Designing a minibinder against a TfoX N-terminal domain-containing protein

The binder covered a surface built from several strands, their neighboring loops and a proline-rich stretch near the target's C-terminus, where hydrophobic and aromatic side chains lay among lysines. The target was a TfoX N-terminal domain-containing protein from Agrococcus, and the binder was a helical miniprotein of 79 residues. All structures were predicted, and every binding outcome was inferred from them rather than measured.

Target sequence: MPNRPETLERILAALDPLPIRLQSMFGEHALYCDDRIFAFVCDDTLLLKLVPEAAELTEPLARGEAYPGSKPYGIVEVDRLGDVDWLHETVQTIAATQVPKPRKPSAARSAKPGR

Starting binder sequence: QLPMSQETIYSHYDEVSEILNAEDGEKEMAELLEEMKKYLSSNLVNFIRDLIQAGKEGKKSKDEVLEMIWQILQDYYAQ

Folding the sequences together gives this model.
């Protein structure tokens, strides 16, 4: 089922004022910080990418799949969204390990931006 | 599984975009998927093939297909 707008609003509010971009994908959503992917939202559930750099921060989280056959992601329970310092540190640590996604692929350099 | 350079992540992402927007591109897709097997399981390569095909057939948004593929490349092509 698609993510509910109320769920997305709650997650985004918890992440404010980090520079978050939400990207829709088949009713699910990818989350970027500074154009670096750090999480998925699937079935109204925030799933953090697991990276060695954030292992101690994400160790307590239950694990789930973000897409069929995916590596495990860390499930963020609703009550953890209120732990703002932990959430922001964890998100920034994960995002720092990722390369930025280009706004559009280089092969699409014509004057027609993707959107 | 071989570590991946940032250039390879961007190159394969660009190739998917080209294939999605081509009227044909079956040879290019087969070649790309074969290269992806160096880094991805057969199940993930098949998942990528199905996503690209759904995008070409209009069953899924091309932009959303590219988004999902970016996630897979970031998960598996090493940081």
């Amino acid at each position: 089922m698609p993510n509910r707008p109320e769920t997305l609003e709650r997650i985004l509010a918890a992440l404010d004022p980090l520079p978050i971009r939400l990207q829709s994908m088949f009713g699910e959503h990818a989350l970027y910080c500074d154009d670096r992917i750090f999480a998925f939202v699937c079935d109204d559930t925030l799933l953090l990418k697991l990276v060695p750099e954030a292992a101690e921060l994400t160790e307590p989280l239950a694990r789930g799949e973000a897409y069929p056959g995916s590596k495990p992601y860390g499930i963020v329970e609703v009550d953890r969204l209120g732990d703002v310092d932990w959430l922001h540190e964890t998100v920034q640590t994960i995002a720092a390990t990722q390369v930025p996604k280009p706004r559009k692929p280089s092969a699409a350099r014509s004057a027609k931006p993707g959107r | 599984q071989l570590p991946m350079s940032q250039e390879t992540i961007y190159s394969h992402y660009d190739e998917v975009s080209e294939i999605l927007n081509a009227e044909d591109g079956e040879k290019e897709m087969a070649e790309l998927l074969e290269e992806m097997k160096k880094y991805l399981s057969s199940n993930l390569v098949n998942f990528i093939r199905d996503l690209i095909q759904a995008g070409k057939e209009g069953k899924k948004s091309k932009d959303e297909v590219l988004e999902m593929i970016w996630q897979i490349l970031q998960d598996y092509y090493a940081q």

Binder helix 4 supplied most of the interface, while helix 1 lay along the proline-rich stretch. Each mutant was made from the best design so far and compared with it. Edits always refer to binder residues.

The first mutant, Glu67→Lys in helix 4, lowered predicted affinity. The glutamate had formed a salt bridge with target Lys101 and a hydrogen bond with target Tyr32. Lysine still touched target Gln23 and Met25 but lost both polar links, and its positive charge probably suited that neighborhood poorly.

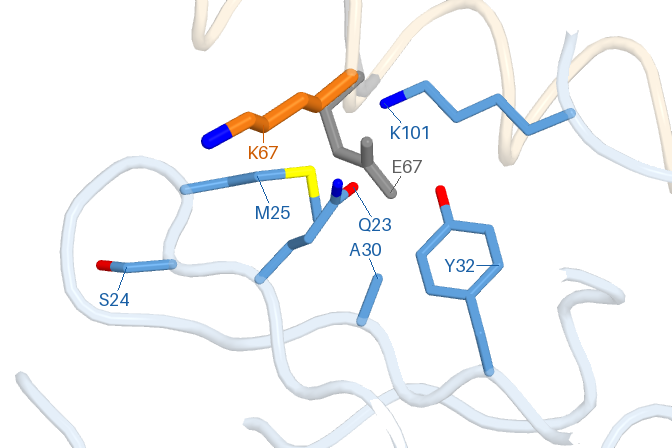
Glu67→Lys, with the old side chain in gray, the new one in orange, and target residues including Met25, Tyr32 and Lys101 in blue. Each close-up shows one of several predicted models, with close polar atoms joined by dashes; only those that persist from model to model count as bonds in the text.

With Asp75→Phe, predicted affinity fell sharply. Near the end of helix 4, the aspartate had paired with target Lys49 and hydrogen-bonded to target Tyr67 and Tyr73. A phenyl ring can do neither, although the mutant could not be placed reliably on the target, so its contacts were unknown.

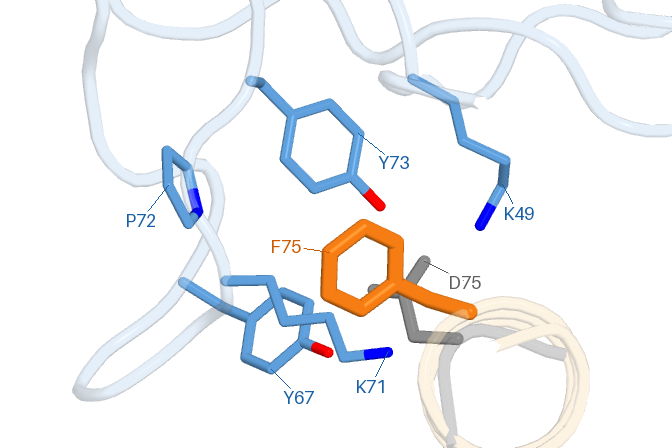
Asp75→Phe, laid onto the earlier design's pose beside target Lys49, Tyr67 and Tyr73.

Glu67→Met was inferior by the score. Methionine rested against target Gln23, Met25 and Lys101 without the salt bridge or the hydrogen bond to target Tyr32. Since a neutral replacement also lost ground, the carboxylate itself appeared to matter.

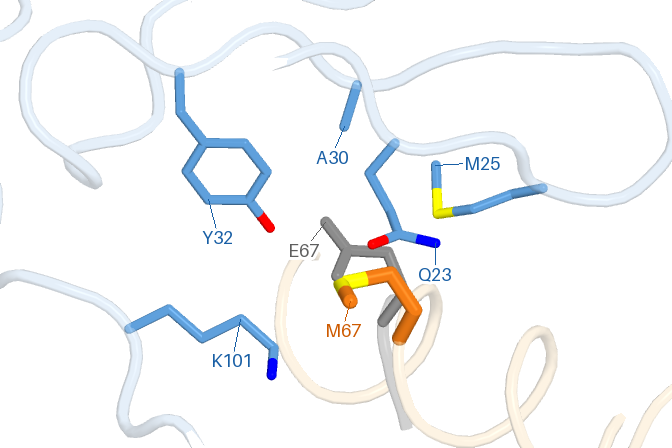
Glu67→Met near target Gln23, Met25, Tyr32 and Lys101.

Asp14→Tyr + Gln71→Val raised predicted affinity greatly. In helix 1, position 14 exchanged a hydrogen bond to the backbone of target Ser106 for packing against target Pro102, Pro105 and Arg109. In helix 4, position 71 kept target Ile37, left Phe40 and gained Met25 and Tyr67. Aromatic rings pack well on prolines, and valine suits a hydrophobic patch, so either edit could have helped. Both were carried forward.

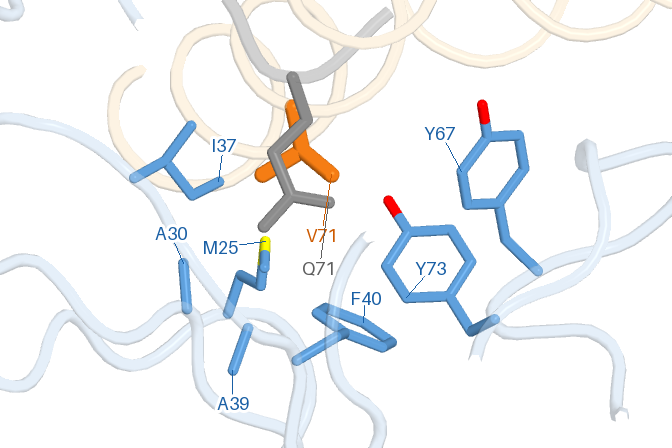
Gln71→Val among target Met25, Ile37, Phe40 and Tyr67.

Glu64→Asn + Asp75→Ile was far inferior by the score. Early in helix 4, the glutamate had lain against target Met25 and Phe26 and bonded to the latter's backbone, whereas asparagine only grazed target Gln23. Isoleucine reached target Phe40 and Tyr67 but gave up the aspartate's polar network. Either loss might have contributed.

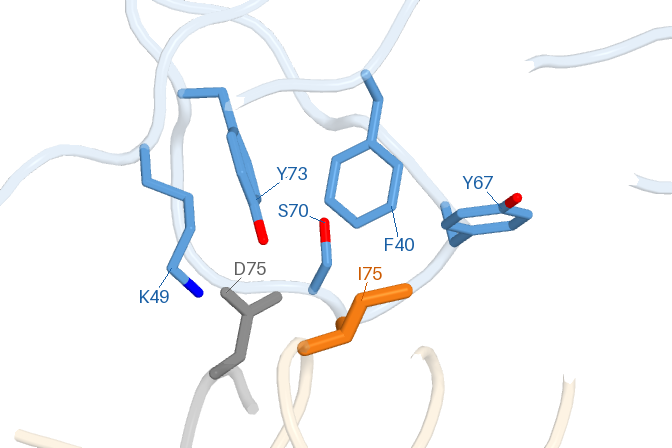
Asp75→Ile beside target Phe40, Lys49, Tyr67 and Tyr73.

Predicted affinity fell with Leu44→Met + Trp70→Tyr. Position 44, in helix 3, touched target Tyr67 before and after. In helix 4, tyrosine retained the tryptophan's contacts with target Tyr32, Lys101 and Pro102 but lost Val99. The smaller ring may have covered this surface less well, though its effect was not isolated.

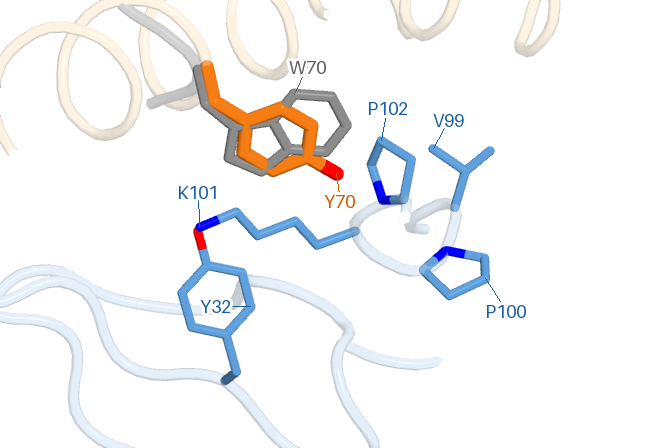
Trp70→Tyr with target Tyr32, Val99, Lys101 and Pro102.

Gln53→Arg, in helix 3, lowered predicted affinity. Neither side chain made lasting contact with the target, and the mixed gains and losses elsewhere offered no clear explanation.

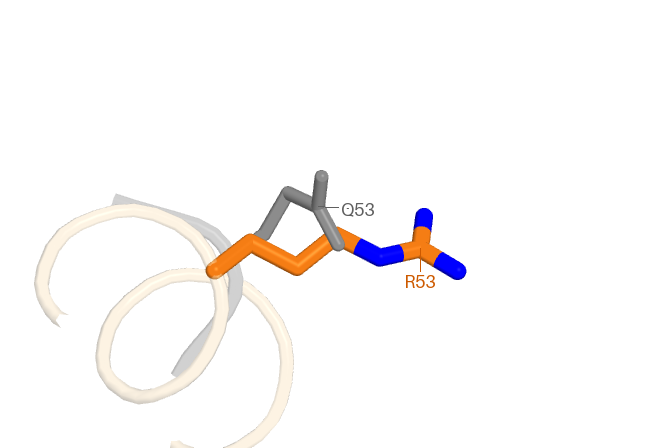
Gln53→Arg, with no target residue near enough to be drawn.

Gln74→Met was superior by the score. This helix 4 position kept its contact with target Ile37 and traded a hydrogen bond to target Gln98 for packing against Gln98 and Val99. A flexible, nonpolar side chain apparently served better there than the polar amide. The edit joined binder Tyr14 and Val71 in the best design so far.

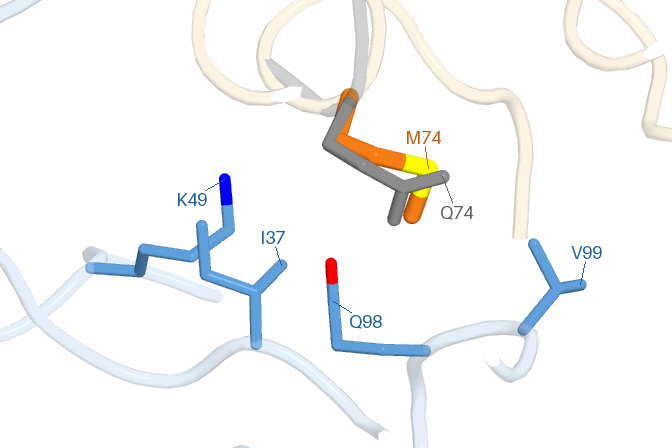
Gln74→Met near target Ile37, Gln98 and Val99.

Glu64→Asp + Tyr77→Lys reduced predicted affinity. Aspartate preserved the glutamate's contacts with target Met25 and Phe26. Lysine, just past helix 4, stayed against target Val99 and added a hydrogen bond to the backbone of target Thr97. These local contacts did not explain the decline, although binder Trp70 lost touch with target Pro100.

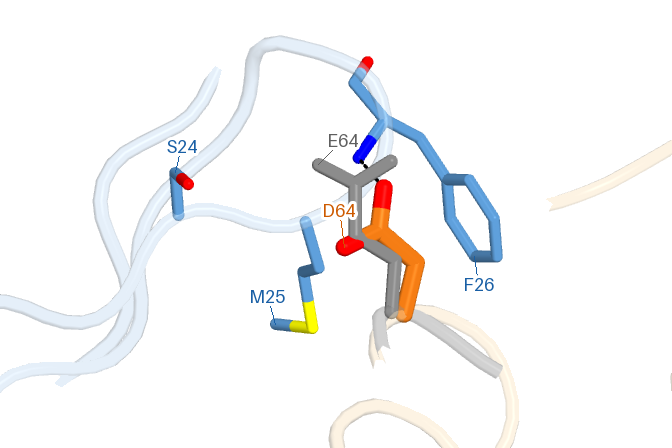
Glu64→Asp beside target Ser24, Met25 and Phe26.

Glu64→Lys left predicted affinity about level and was not kept. Lysine still lay against target Met25 and Phe26, with its hydrogen bond going to the backbone of Met25 instead of Phe26. Tolerance of a reversed charge suggested that packing and backbone bonding mattered more here than charge.

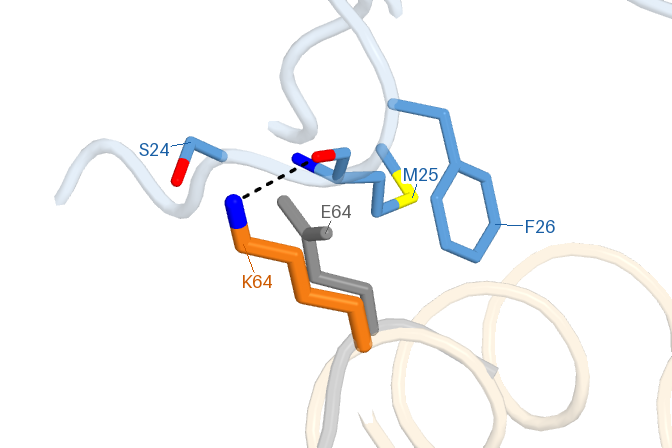
Glu64→Lys beside target Ser24, Met25 and Phe26.

Gln6→Phe, in helix 1, brought a large fall in predicted affinity. Both side chains touched target Val99. Elsewhere, binder Tyr10, Tyr14 and Tyr77 lost contact with target Ala108, Arg109 and Val99, respectively. The ring may have shifted its neighbors, but other contacts formed and the cause remained uncertain.

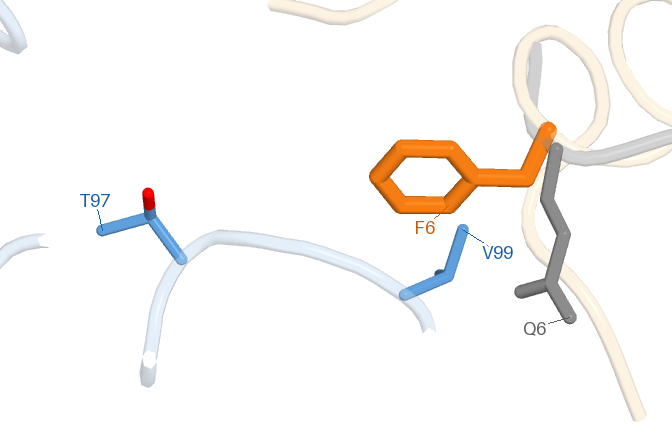
Gln6→Phe near target Thr97 and Val99.

Glu64→Arg was roughly equal by the score, so glutamate stayed. Like lysine, arginine contacted target Met25 and Phe26 and bonded to the Met25 backbone, supporting the idea that a long side chain with a polar tip sufficed.

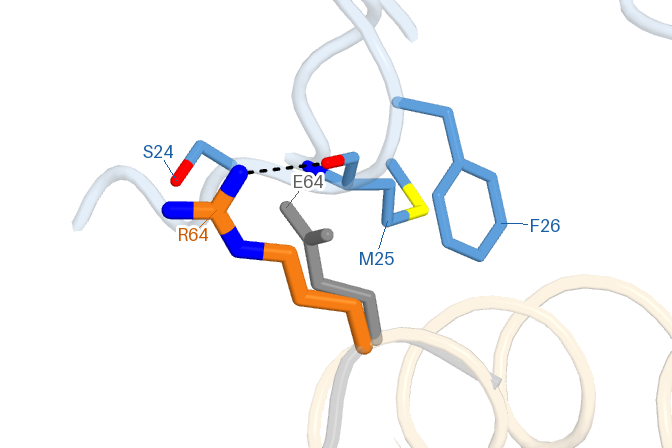
Glu64→Arg beside target Ser24, Met25 and Phe26.

Predicted affinity dropped with Glu7→Ile. This helix 1 position had no persistent target contact in either form. Nearby binder Tyr10 and Tyr14 lost target Ala108 and Arg109, so the effect may have been indirect.

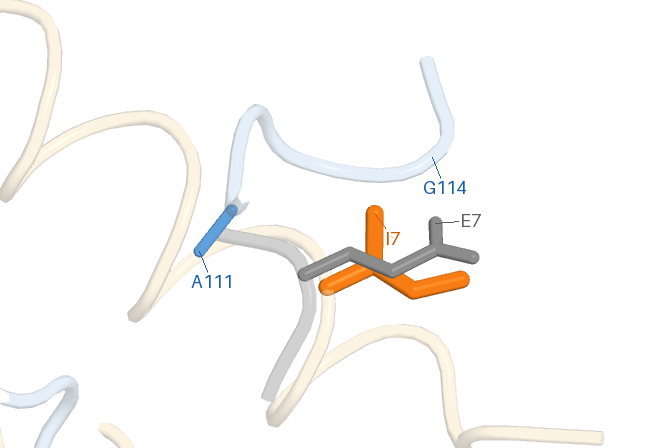
Glu7→Ile with target Ala111 and Gly114.

Glu7→Phe + Glu67→Phe proved far inferior by the score and yielded no trustworthy arrangement of the complex. Phenylalanine could not reproduce the bonds from binder Glu67 to target Tyr32 and Lys101. Both positions had already been sensitive to single edits, however, so neither could take all the blame.

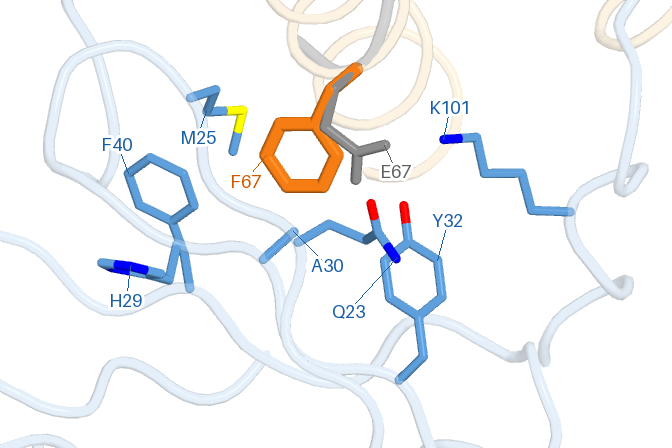
Glu67→Phe, laid onto the earlier design's pose near target Met25, Tyr32 and Lys101.

Glu7→Tyr lowered predicted affinity steeply. Tyrosine, like glutamate, found no stable partner on the target, and the contacts did not account for so large a change. One possibility was that this site favored a charged side chain over a bulky, less polar one.

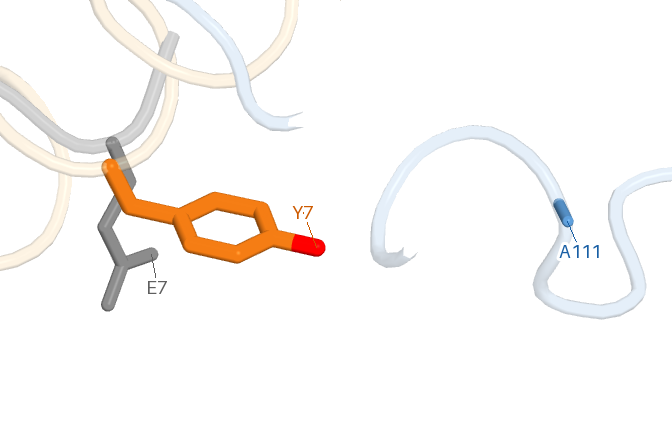
Glu7→Tyr with target Ala111.

Asp75→Trp was far inferior by the score. Tryptophan spread over target Ile37, Ala39, Lys49 and Lys71 and made a backbone hydrogen bond with Lys49. The salt bridge and the bonds to target Tyr67 and Tyr73 disappeared, and broader packing apparently could not compensate.

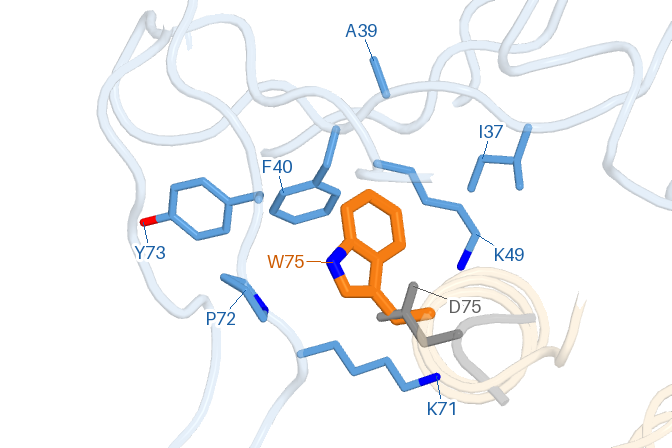
Asp75→Trp among target Ile37, Ala39, Lys49 and Lys71.

With Val71→Leu + Met74→Gln, predicted affinity fell greatly. Leucine exchanged target Met25 for Phe40, while the restored glutamine kept target Ile37 but lost Gln98 and Val99. Undoing the earlier gain at position 74 probably explained part of the fall, and leucine may have added to it.

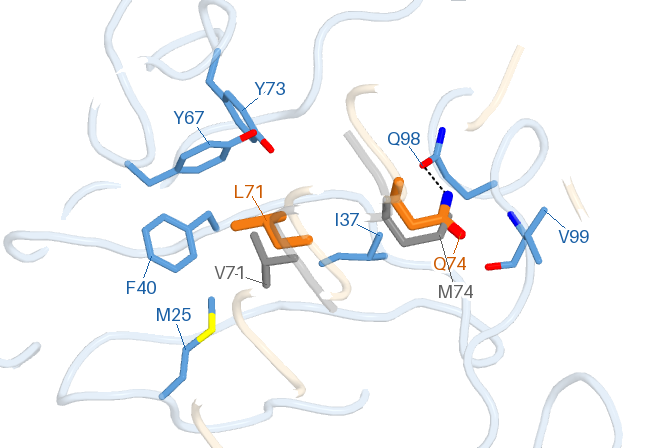
Val71→Leu + Met74→Gln with target Met25, Ile37, Phe40, Gln98 and Val99.

Met68→Asn, in helix 4, was inferior by the score. Methionine had spanned target Met25, Phe26 and Tyr67, and asparagine no longer reached Tyr67. A short amide was probably a poor match for this broad hydrophobic patch.

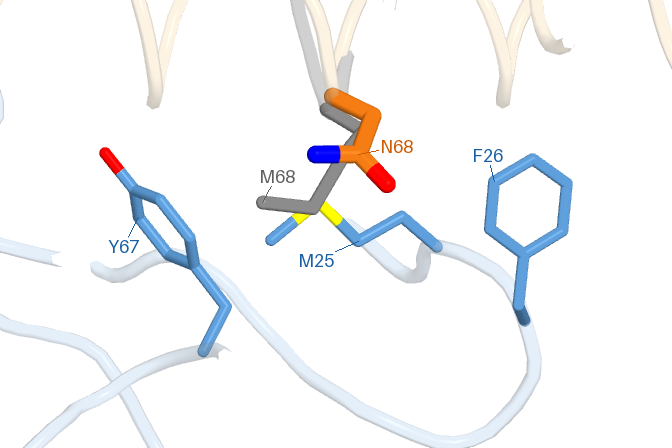
Met68→Asn near target Met25, Phe26 and Tyr67.

Trp70→Tyr + Val71→Phe left predicted affinity essentially unchanged and was not adopted. Tyrosine lost target Val99 and Pro100, while phenylalanine left target Met25 and gained Phe40, Ala66 and Tyr73. Binder Glu67 also lost its bond to target Tyr32. Gains and losses may have offset each other, and position 71 evidently had room for a ring in this combination.

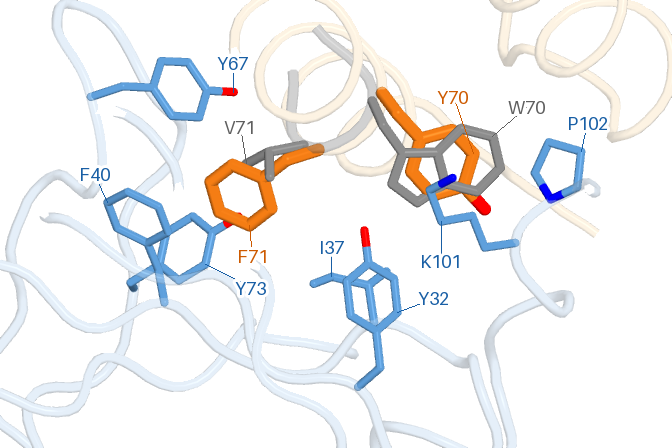
Trp70→Tyr + Val71→Phe with target Tyr32, Phe40, Tyr67, Tyr73 and Lys101.

The best design overall carried Asp14→Tyr + Gln71→Val + Gln74→Met. Its predicted affinity was far above that of the start, and its interface was modelled with confidence.

Final binder sequence: QLPMSQETIYSHYYEVSEILNAEDGEKEMAELLEEMKKYLSSNLVNFIRDLIQAGKEGKKSKDEVLEMIWVILMDYYAQ

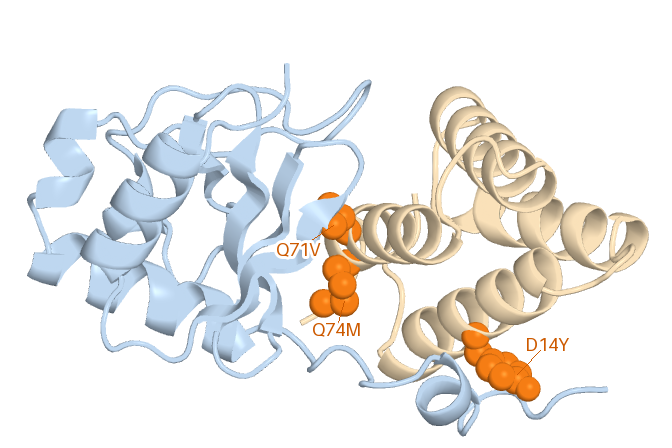
The final complex, with the target pale blue, the binder pale orange and the side chains changed from the start as orange spheres.

The predictions favored a binder whose helix 4 combined hydrophobic packing with well-placed acidic side chains. Binder Glu67 paired with target Lys101 and Tyr32, and binder Asp75 with target Lys49, Tyr67 and Tyr73. Every mutant lacking either carboxylate fared worse. Between them, binder Met68 and Met74 supplied long nonpolar side chains, Trp70 a broad ring and Val71 compact hydrophobic packing. In helix 1, binder Tyr10, Tyr13 and Tyr14 covered the target's proline-rich stretch, although the benefit of Tyr14 was never separated from that of Val71. Binder position 64 accepted long side chains of either charge. The predictions argued against trading the acidic anchors for more packing, placing polar amides at binder positions 68 or 74, putting arginine at 53, or adding bulky hydrophobic residues at 6 and 7.